The target is a protein from Actinoplanes containing an Activator of Hsp90 ATPase homologue 1/2-like C-terminal domain. Its site spans the N-terminal loop, the first strand and the helical stretch near the C-terminus, and the binder is a 63-residue miniprotein that faces it with two helices.

Target sequence: MGFPDRIERTLELTHSPERVWQALTTADGLGTWFGNSAEVDLRVGGQAVLTWTSGDKATLTIERLEEPLVFGYTWSLNGLPPEDPRRTYVEFTLTPSAAGTTLTMVESGFAQLPDDQHKTAFGGNTSGWTSELGELVEYLDGNS

Starting binder: SKKEKRKAYRAFVKSTMQEFGENYNKVMDSVPAEEAEKVMAAFQKESQKKLEFFLKLYDLLLQ

The two are predicted to dock like this:
């Protein structure tokens, strides 16, 4: 089955890799552009817990932490039972550029899902990343 | 005011992405299985294009 395994997004940002790193890895950042509040244990094997005003929660398990260039985590998929062990992996890569930073985001692992679950999870996360990455830019500009 | 422009921009992005997601769901409910992969690939490309458009609009209106 050739359903996509990955969501890939690229942004050209006018902020330094260090500034973008802070937005991606701090409670203030993650609790502003991504969730409505966040708690962060910033270490490999640590967790970031995001909460939305809807009452929804997400737990990010930090897998990769190479400051200020690579931040990677796993998390659960929406629409699956809480006990489901399946995860996707999200990796942000920050590459210095002349104007600031090229940010690449790749979420992978969707191919592990059966077709019906894939359609829902891939669609929801594809749409969600457009919204959340737009909010990241607003946060970085101080317009949150 | 700049505050009013930010609010209108966020409402526009939110409603646009809600409509975009609803259209995807409708298409995926009826698309033949052999076309589903192609539709998903197109959806991902359009989502990146929408992000690029929103950021350009943001620059023009709020920067």
């Amino acid at each position: 089955m050739g359903f996509p395994d990955r969501i890939e997004r690229t942004l050209e940002l006018t902020h330094s890799p260090e500034r973008v790193w802070q937005a991606l890895t701090t409670a203030d950042g993650l609790g502003t552009w991504f969730g409505n509040s966040a708690e962060v244990d910033l270490r490999v094997g640590g967790q970031a817990v995001l909460t939305w005003t809807s009452g929804d929660k997400a737990t990010l398990t930090i897998e990769r932490l190479e400051e200020p260039l690579v931040f990677g985590y796993t998390w659960s998929l929406n629409g699956l039972p809480p006990e489901d062990p399946r995860r996707t992996y999200v990796e942000f890569t920050l590459t210095p550029s002349a104007a600031g930073t090229t940010l690449t985001m790749v979420e992978s692992g969707f191919a592990q899902l059966p077709d019906d679950q894939h359609k829902t999870a891939f669609g929801g996360n594809t749409s969600g990343w457009t919204s959340e990455l737009g909010e990241l830019v607003e946060y970085l500009d101080g317009n949150s | 005011s700049k505050k009013e422009k930010r609010k209108a921009y966020r409402a526009f992005v939110k409603s646009t992405m809600q409509e975009f997601g609803e259209n995807y769901n409708k298409v995926m409910d009826s698309v033949p299985a052999e076309e589903a992969e192609k539709v998903m690939a197109a959806f991902q490309k359009e989502s990146q294009k929408k992000l690029e458009f929103f950021l350009k609009l943001y620059d023009l209106l709020l920067q």

All structures and effects on binding here are computed predictions, not measurements. Each trial mutates the parent, the best binder so far, and is compared with it; residues numbered above 63 always belong to the target.

The first trial, Y24R, gives a large predicted loss. In the binder's first helix, Tyr24 lies against Gly123 and hydrogen-bonds to the Lys119 backbone. With arginine the model finds no reliable pose, perhaps because a flexible, charged chain replaces a flat ring poorly over glycine.

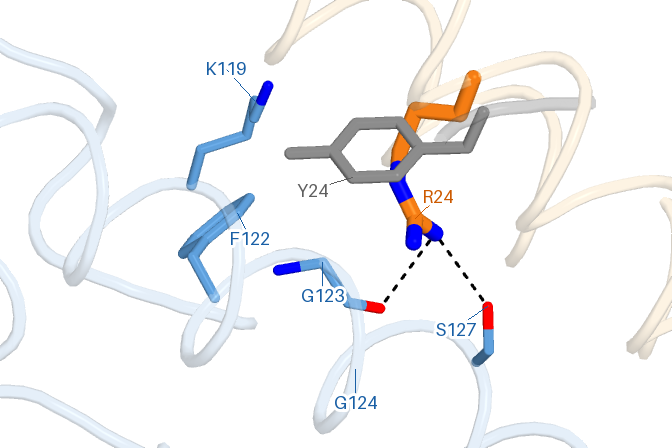
Y24R near target Lys119, Phe122 and Gly123, with the old side chain gray, the new one orange and target residues blue. Each close-up shows one of several predicted models, with close polar atoms joined by dashes; some don't hold up in repeat predictions, and the text doesn't count them.

R10N/L51T also scores far below the parent. Binder Arg10 forms a salt bridge with Glu138, while Leu51, in the second helix, sits against the target's Leu11, Thr130 and Leu133. Losing either charge or nonpolar bulk could matter, but the variant cannot be placed with confidence.

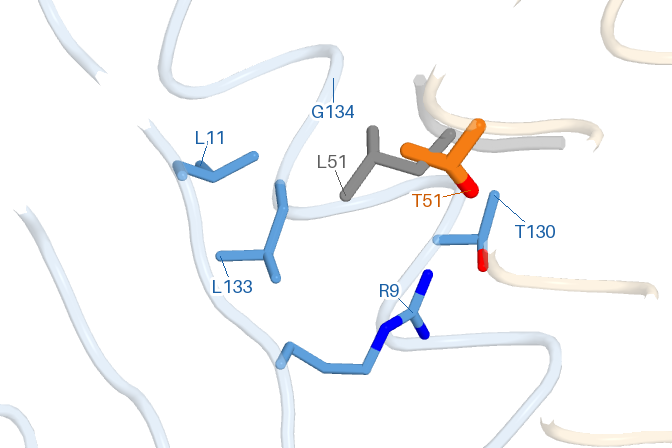
L51T laid onto the parent's pose, near target Leu11, Thr130 and Leu133.

S47D/Y58E is another large predicted loss, with no dependable structure. Binder Ser47 hydrogen-bonds to the target's Arg9, Thr130 and Thr126 backbone, and binder Tyr58 covers Val137, Glu138 and Asp141. A glutamate there would face two acids, though the mutations are not separated.

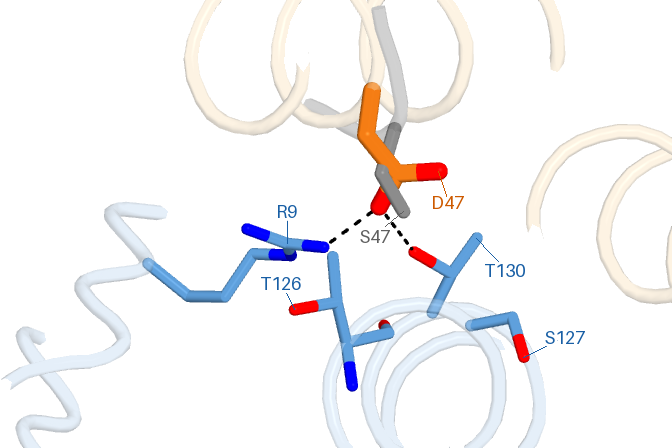
S47D near target Arg9, Thr126 and Thr130.

F20Y/L51Q scores level with the parent. Either ring at binder position 20 only grazes Ser127. Gln51 keeps contact with the target's Leu11 and Thr130 and trades Leu133 for a hydrogen bond to the Thr130 backbone, which may compensate.

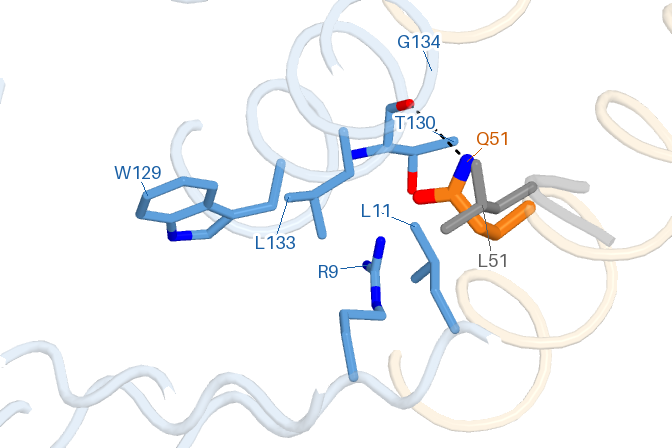
L51Q near target Leu11, Thr130 and Leu133.

With S47E/Y58N, predicted binding weakens. Binder Glu47 retains a hydrogen bond to Thr130 but loses serine's bonds to the target's Arg9 and Thr126. Asn58 hardly reaches the surface that tyrosine covered, so either change could be responsible.

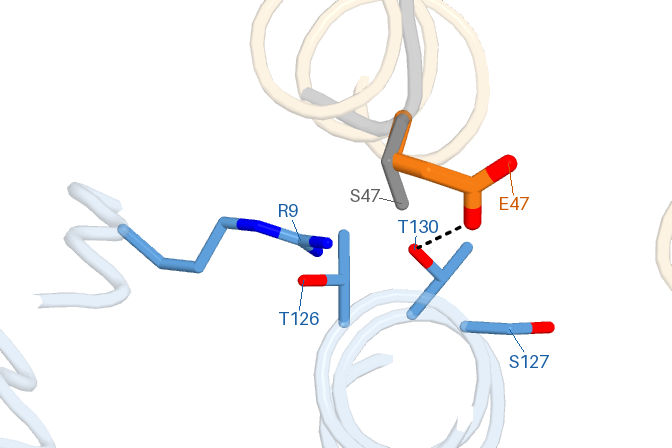
S47E near target Arg9, Thr126 and Thr130.

L55I brings a large predicted gain and becomes the parent. Binder Leu55 touches Val137, whereas isoleucine also reaches the target's Leu11, so its branched shape seems to fit this nonpolar patch between strand and helix better. Farther off, binder Arg6 gains salt bridges to Glu138 and Asp141, which may contribute.

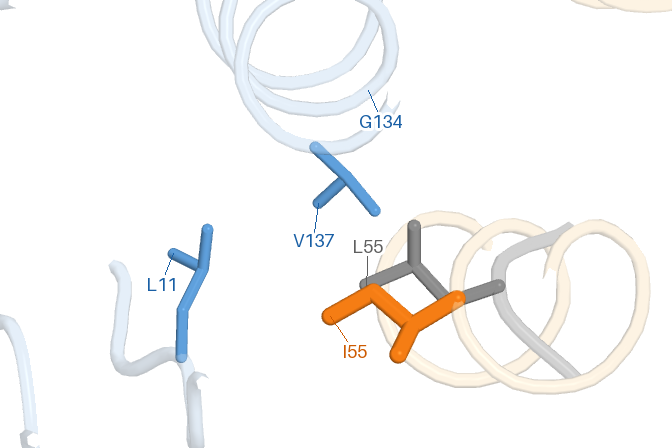
L55I near target Leu11 and Val137.

L51M/Y58N falls far below this new parent. Binder Met51 keeps leucine's partners and adds Thr130, while Asn58 still hydrogen-bonds to Asp141 but gives up nonpolar contact with it. Binder Asp59 now lies near Asp141, and binder Arg6 loses its bridge to that acid. These modest shifts do not fully explain the drop.

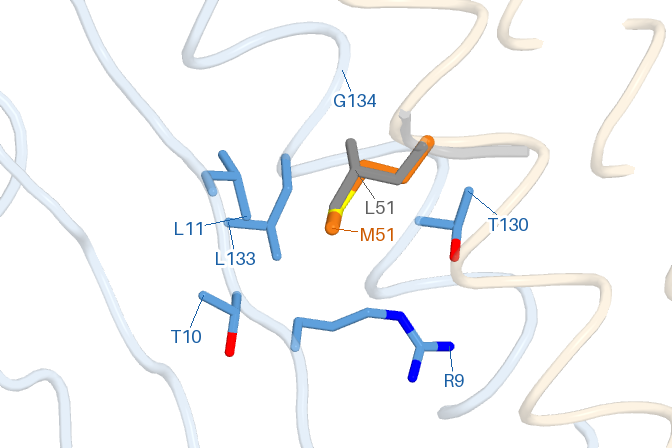
L51M near target Arg9, Leu11, Thr130 and Leu133.

R10L/Y24W leaves predicted binding essentially unchanged. Binder Leu10 gives up the Glu138 salt bridge and rests against Glu135 and Glu138, so that bridge appears dispensable here. Trp24 reproduces tyrosine's contact with Gly123 and its hydrogen bond to the Lys119 backbone, suggesting that another aromatic ring can serve.

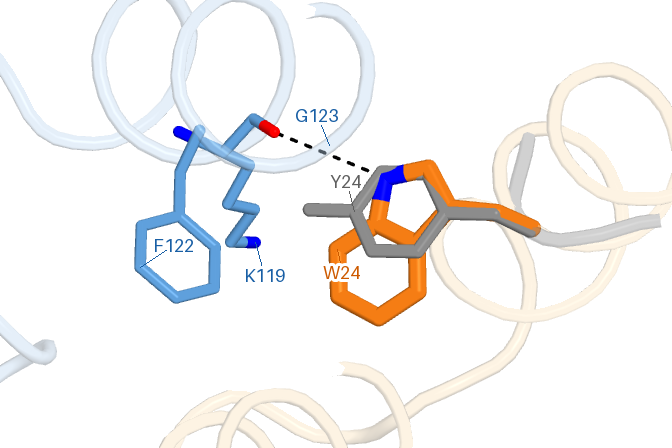
Y24W near target Lys119, Phe122 and Gly123.

For F54E, the predicted loss is large. Binder Phe54 leans on Thr130, and with glutamate the complex has no trustworthy arrangement. Replacing a nonpolar cover with a charge near the target's acidic helix is a plausible cause.

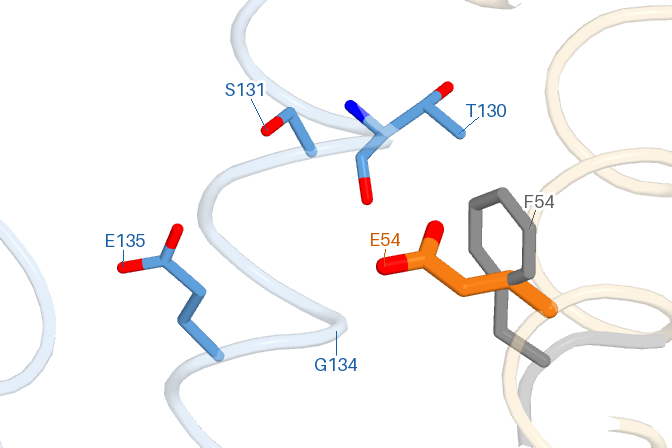
F54E near target Thr130, Gly134 and Glu135.

M28G/K50R scores well below the parent, by a wide margin. Binder Met28 lies along Lys119, which glycine scarcely contacts, and binder Tyr24 loses its backbone hydrogen bond there despite a new salt bridge from binder Asp29 to Lys119. Position 50 only brushes Thr130 either way. Glycine, which also tends to destabilize helices, is the likelier but unproven cause.

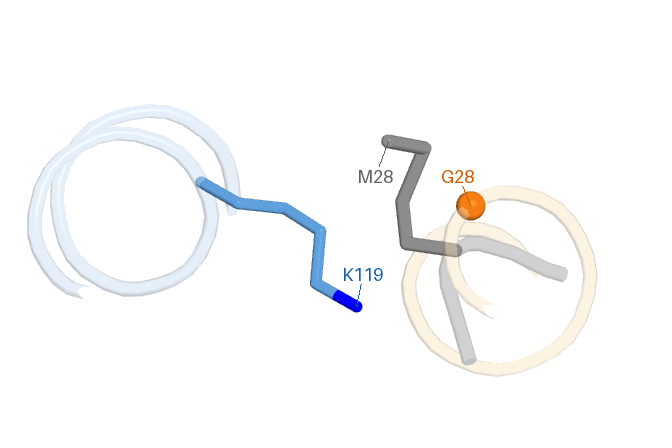
M28G beside target Lys119.

M40E produces a predicted loss. Binder Met40 nestles among the target's Phe3, Pro4, His118, Lys119 and Phe122, but glutamate keeps only Pro4 and Phe122. This partly aromatic pocket probably prefers a long, pliable, nonpolar chain.

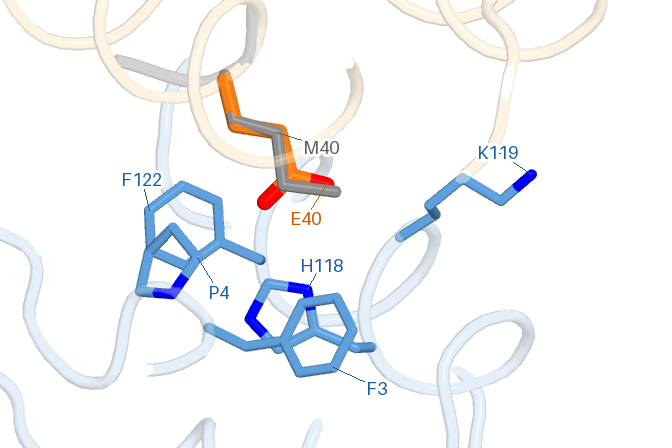
M40E near target Phe3, Pro4, His118, Lys119 and Phe122.

Y24E scores far below the parent. Binder Glu24 leaves Lys119 and Gly123 for the target's Arg9, Thr126 and Thr130, forming a salt bridge with the arginine. The pose shifts, and binder Ile55 loses Val137. Together with the arginine and tryptophan variants, this suggests that a ring at position 24 helps seat the binder.

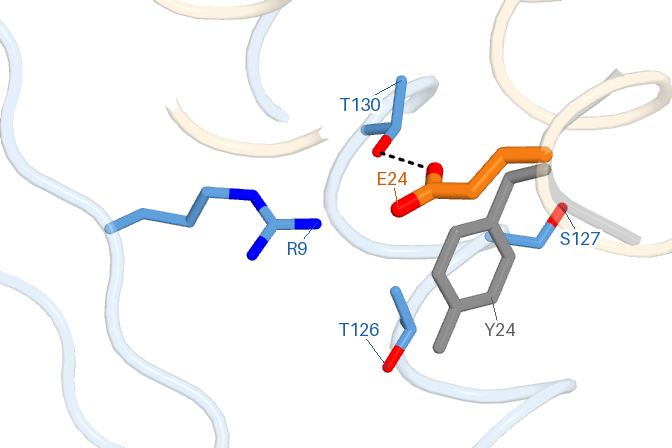
Y24E near target Arg9, Thr126 and Thr130, with the old binder laid onto the new pose.

K50L/I55Y yields neither a predicted gain nor a loss. Binder position 50 stays marginal. Tyr55 keeps the target's Leu11 and Val137, adds its Leu13 and Gly134, and hydrogen-bonds to the Leu133 and Val137 backbone. Binder Ser47 meanwhile loses hydrogen bonds, possibly offsetting the broader contact.

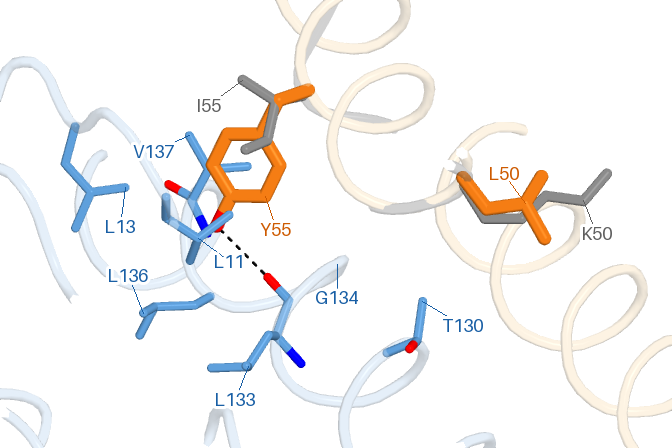
I55Y and K50L near target Leu11, Leu13, Thr130, Leu133 and Val137.

L51Q on its own is a large predicted loss. Binder Gln51 keeps the target's Leu11 and Leu133 and swaps Arg9 for Thr130, but lacks the backbone hydrogen bond seen earlier; binder Gln48 also loses its bond to the target's Thr10. An unsatisfied amide among leucines may be costly. The earlier neutral result came with Tyr20 and Leu55 in the binder, so context evidently matters.

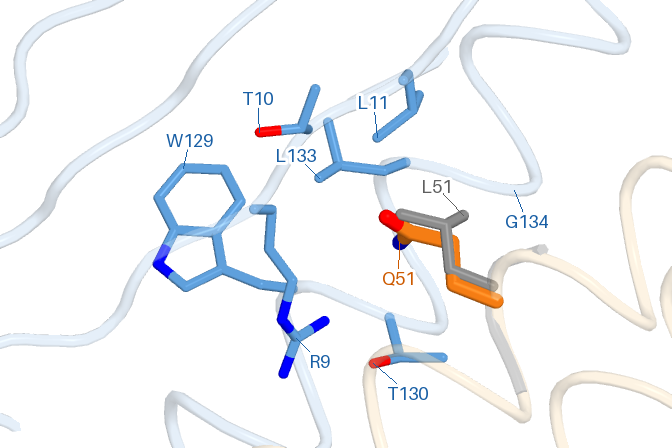
L51Q near target Arg9, Leu11, Thr130 and Leu133.

E37A/Y58H scores above the parent and is carried forward. At the target's N-terminal loop, binder Ala37 touches Phe3, where glutamate touched Gly2. Binder His58 preserves tyrosine's contacts with Val137, Glu138 and Asp141, including the hydrogen bond. Alanine may suit the phenylalanine, and histidine the acids, but neither is tested alone. The gain comes even though binder Arg6 loses its Asp141 bridge.

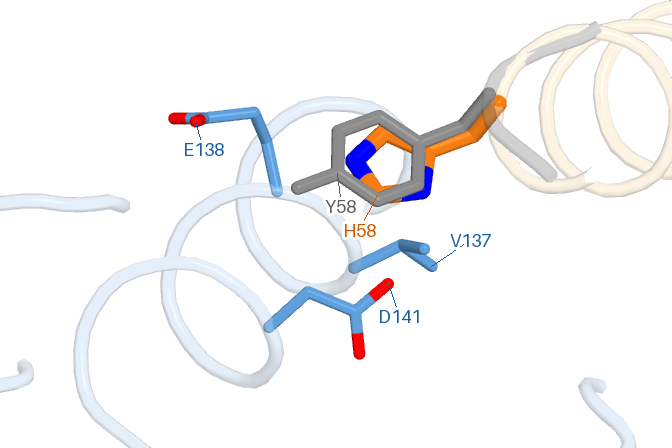
Y58H near target Val137, Glu138 and Asp141.

Against that parent, S47T/F54I is a predicted loss. Binder Thr47 keeps the hydrogen bond to the target's Arg9 but merely touches Thr126 and Thr130, where serine made hydrogen bonds. Ile54 only skims Thr130, which phenylalanine covered. Either could account for the decline.

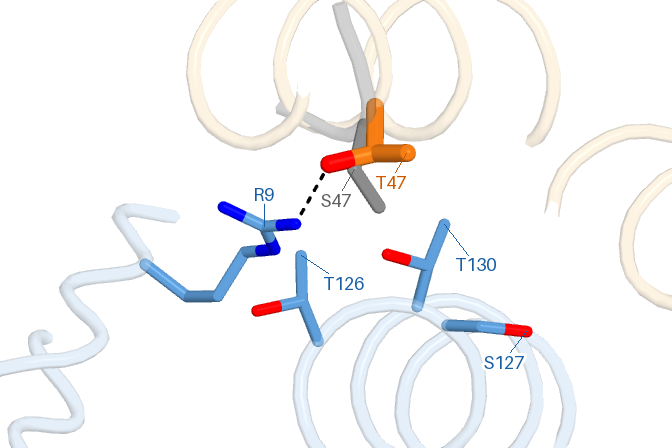
S47T near target Arg9, Thr126 and Thr130.

S47R drops far below the parent in predicted binding. Binder Arg47 hydrogen-bonds to Thr126 but loses the bonds to Thr130 and the target's Arg9, and sets its positive charge beside that arginine. Since acidic and threonine variants also lose, albeit in pairs, serine's small size and hydrogen-bonding geometry probably matter beyond charge.

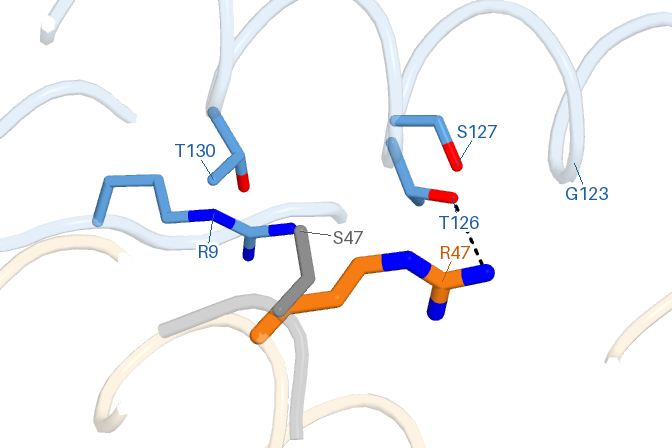
S47R near target Arg9, Thr126 and Thr130.

The best design overall is E37A/L55I/Y58H, which scores far above the start and has a confidently predicted interface.

Final binder: SKKEKRKAYRAFVKSTMQEFGENYNKVMDSVPAEEAAKVMAAFQKESQKKLEFFIKLHDLLLQ

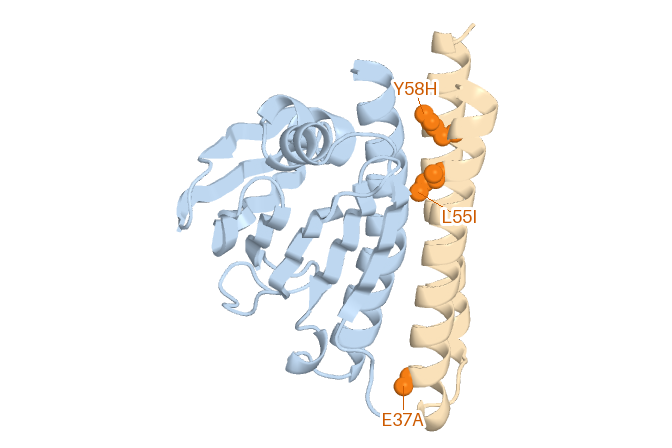
The final complex, with the target pale blue, the binder pale orange and side chains that differ from the start as orange spheres.

For this target, the predictions favor a largely nonpolar binder face around a small polar center. That center is binder Ser47, bonded to the target's Arg9, Thr126 and Thr130, with binder Gln44 and Gln48, never varied, bonding to the strand backbone. On one side, the binder is best served by an aromatic ring at 24 over Gly123, Met40 in the pocket by Phe122, and probably Met28 along Lys119. On the other, it favors Leu51 and Ile55 against the target's Leu11, Leu133 and Val137, Phe54 over Thr130, and a hydrogen-bonding ring at 58 beside Asp141, with histidine scoring best in combination with Ala37.

Binder positions 10, 20 and 50 look more forgiving, though each changed only in pairs. The predictions argue against charge at 24, acids at 40 or 54, enlarging Ser47 and, in most settings, a polar residue at 51. Extra contacts or a new salt bridge alone do not assure a predicted gain.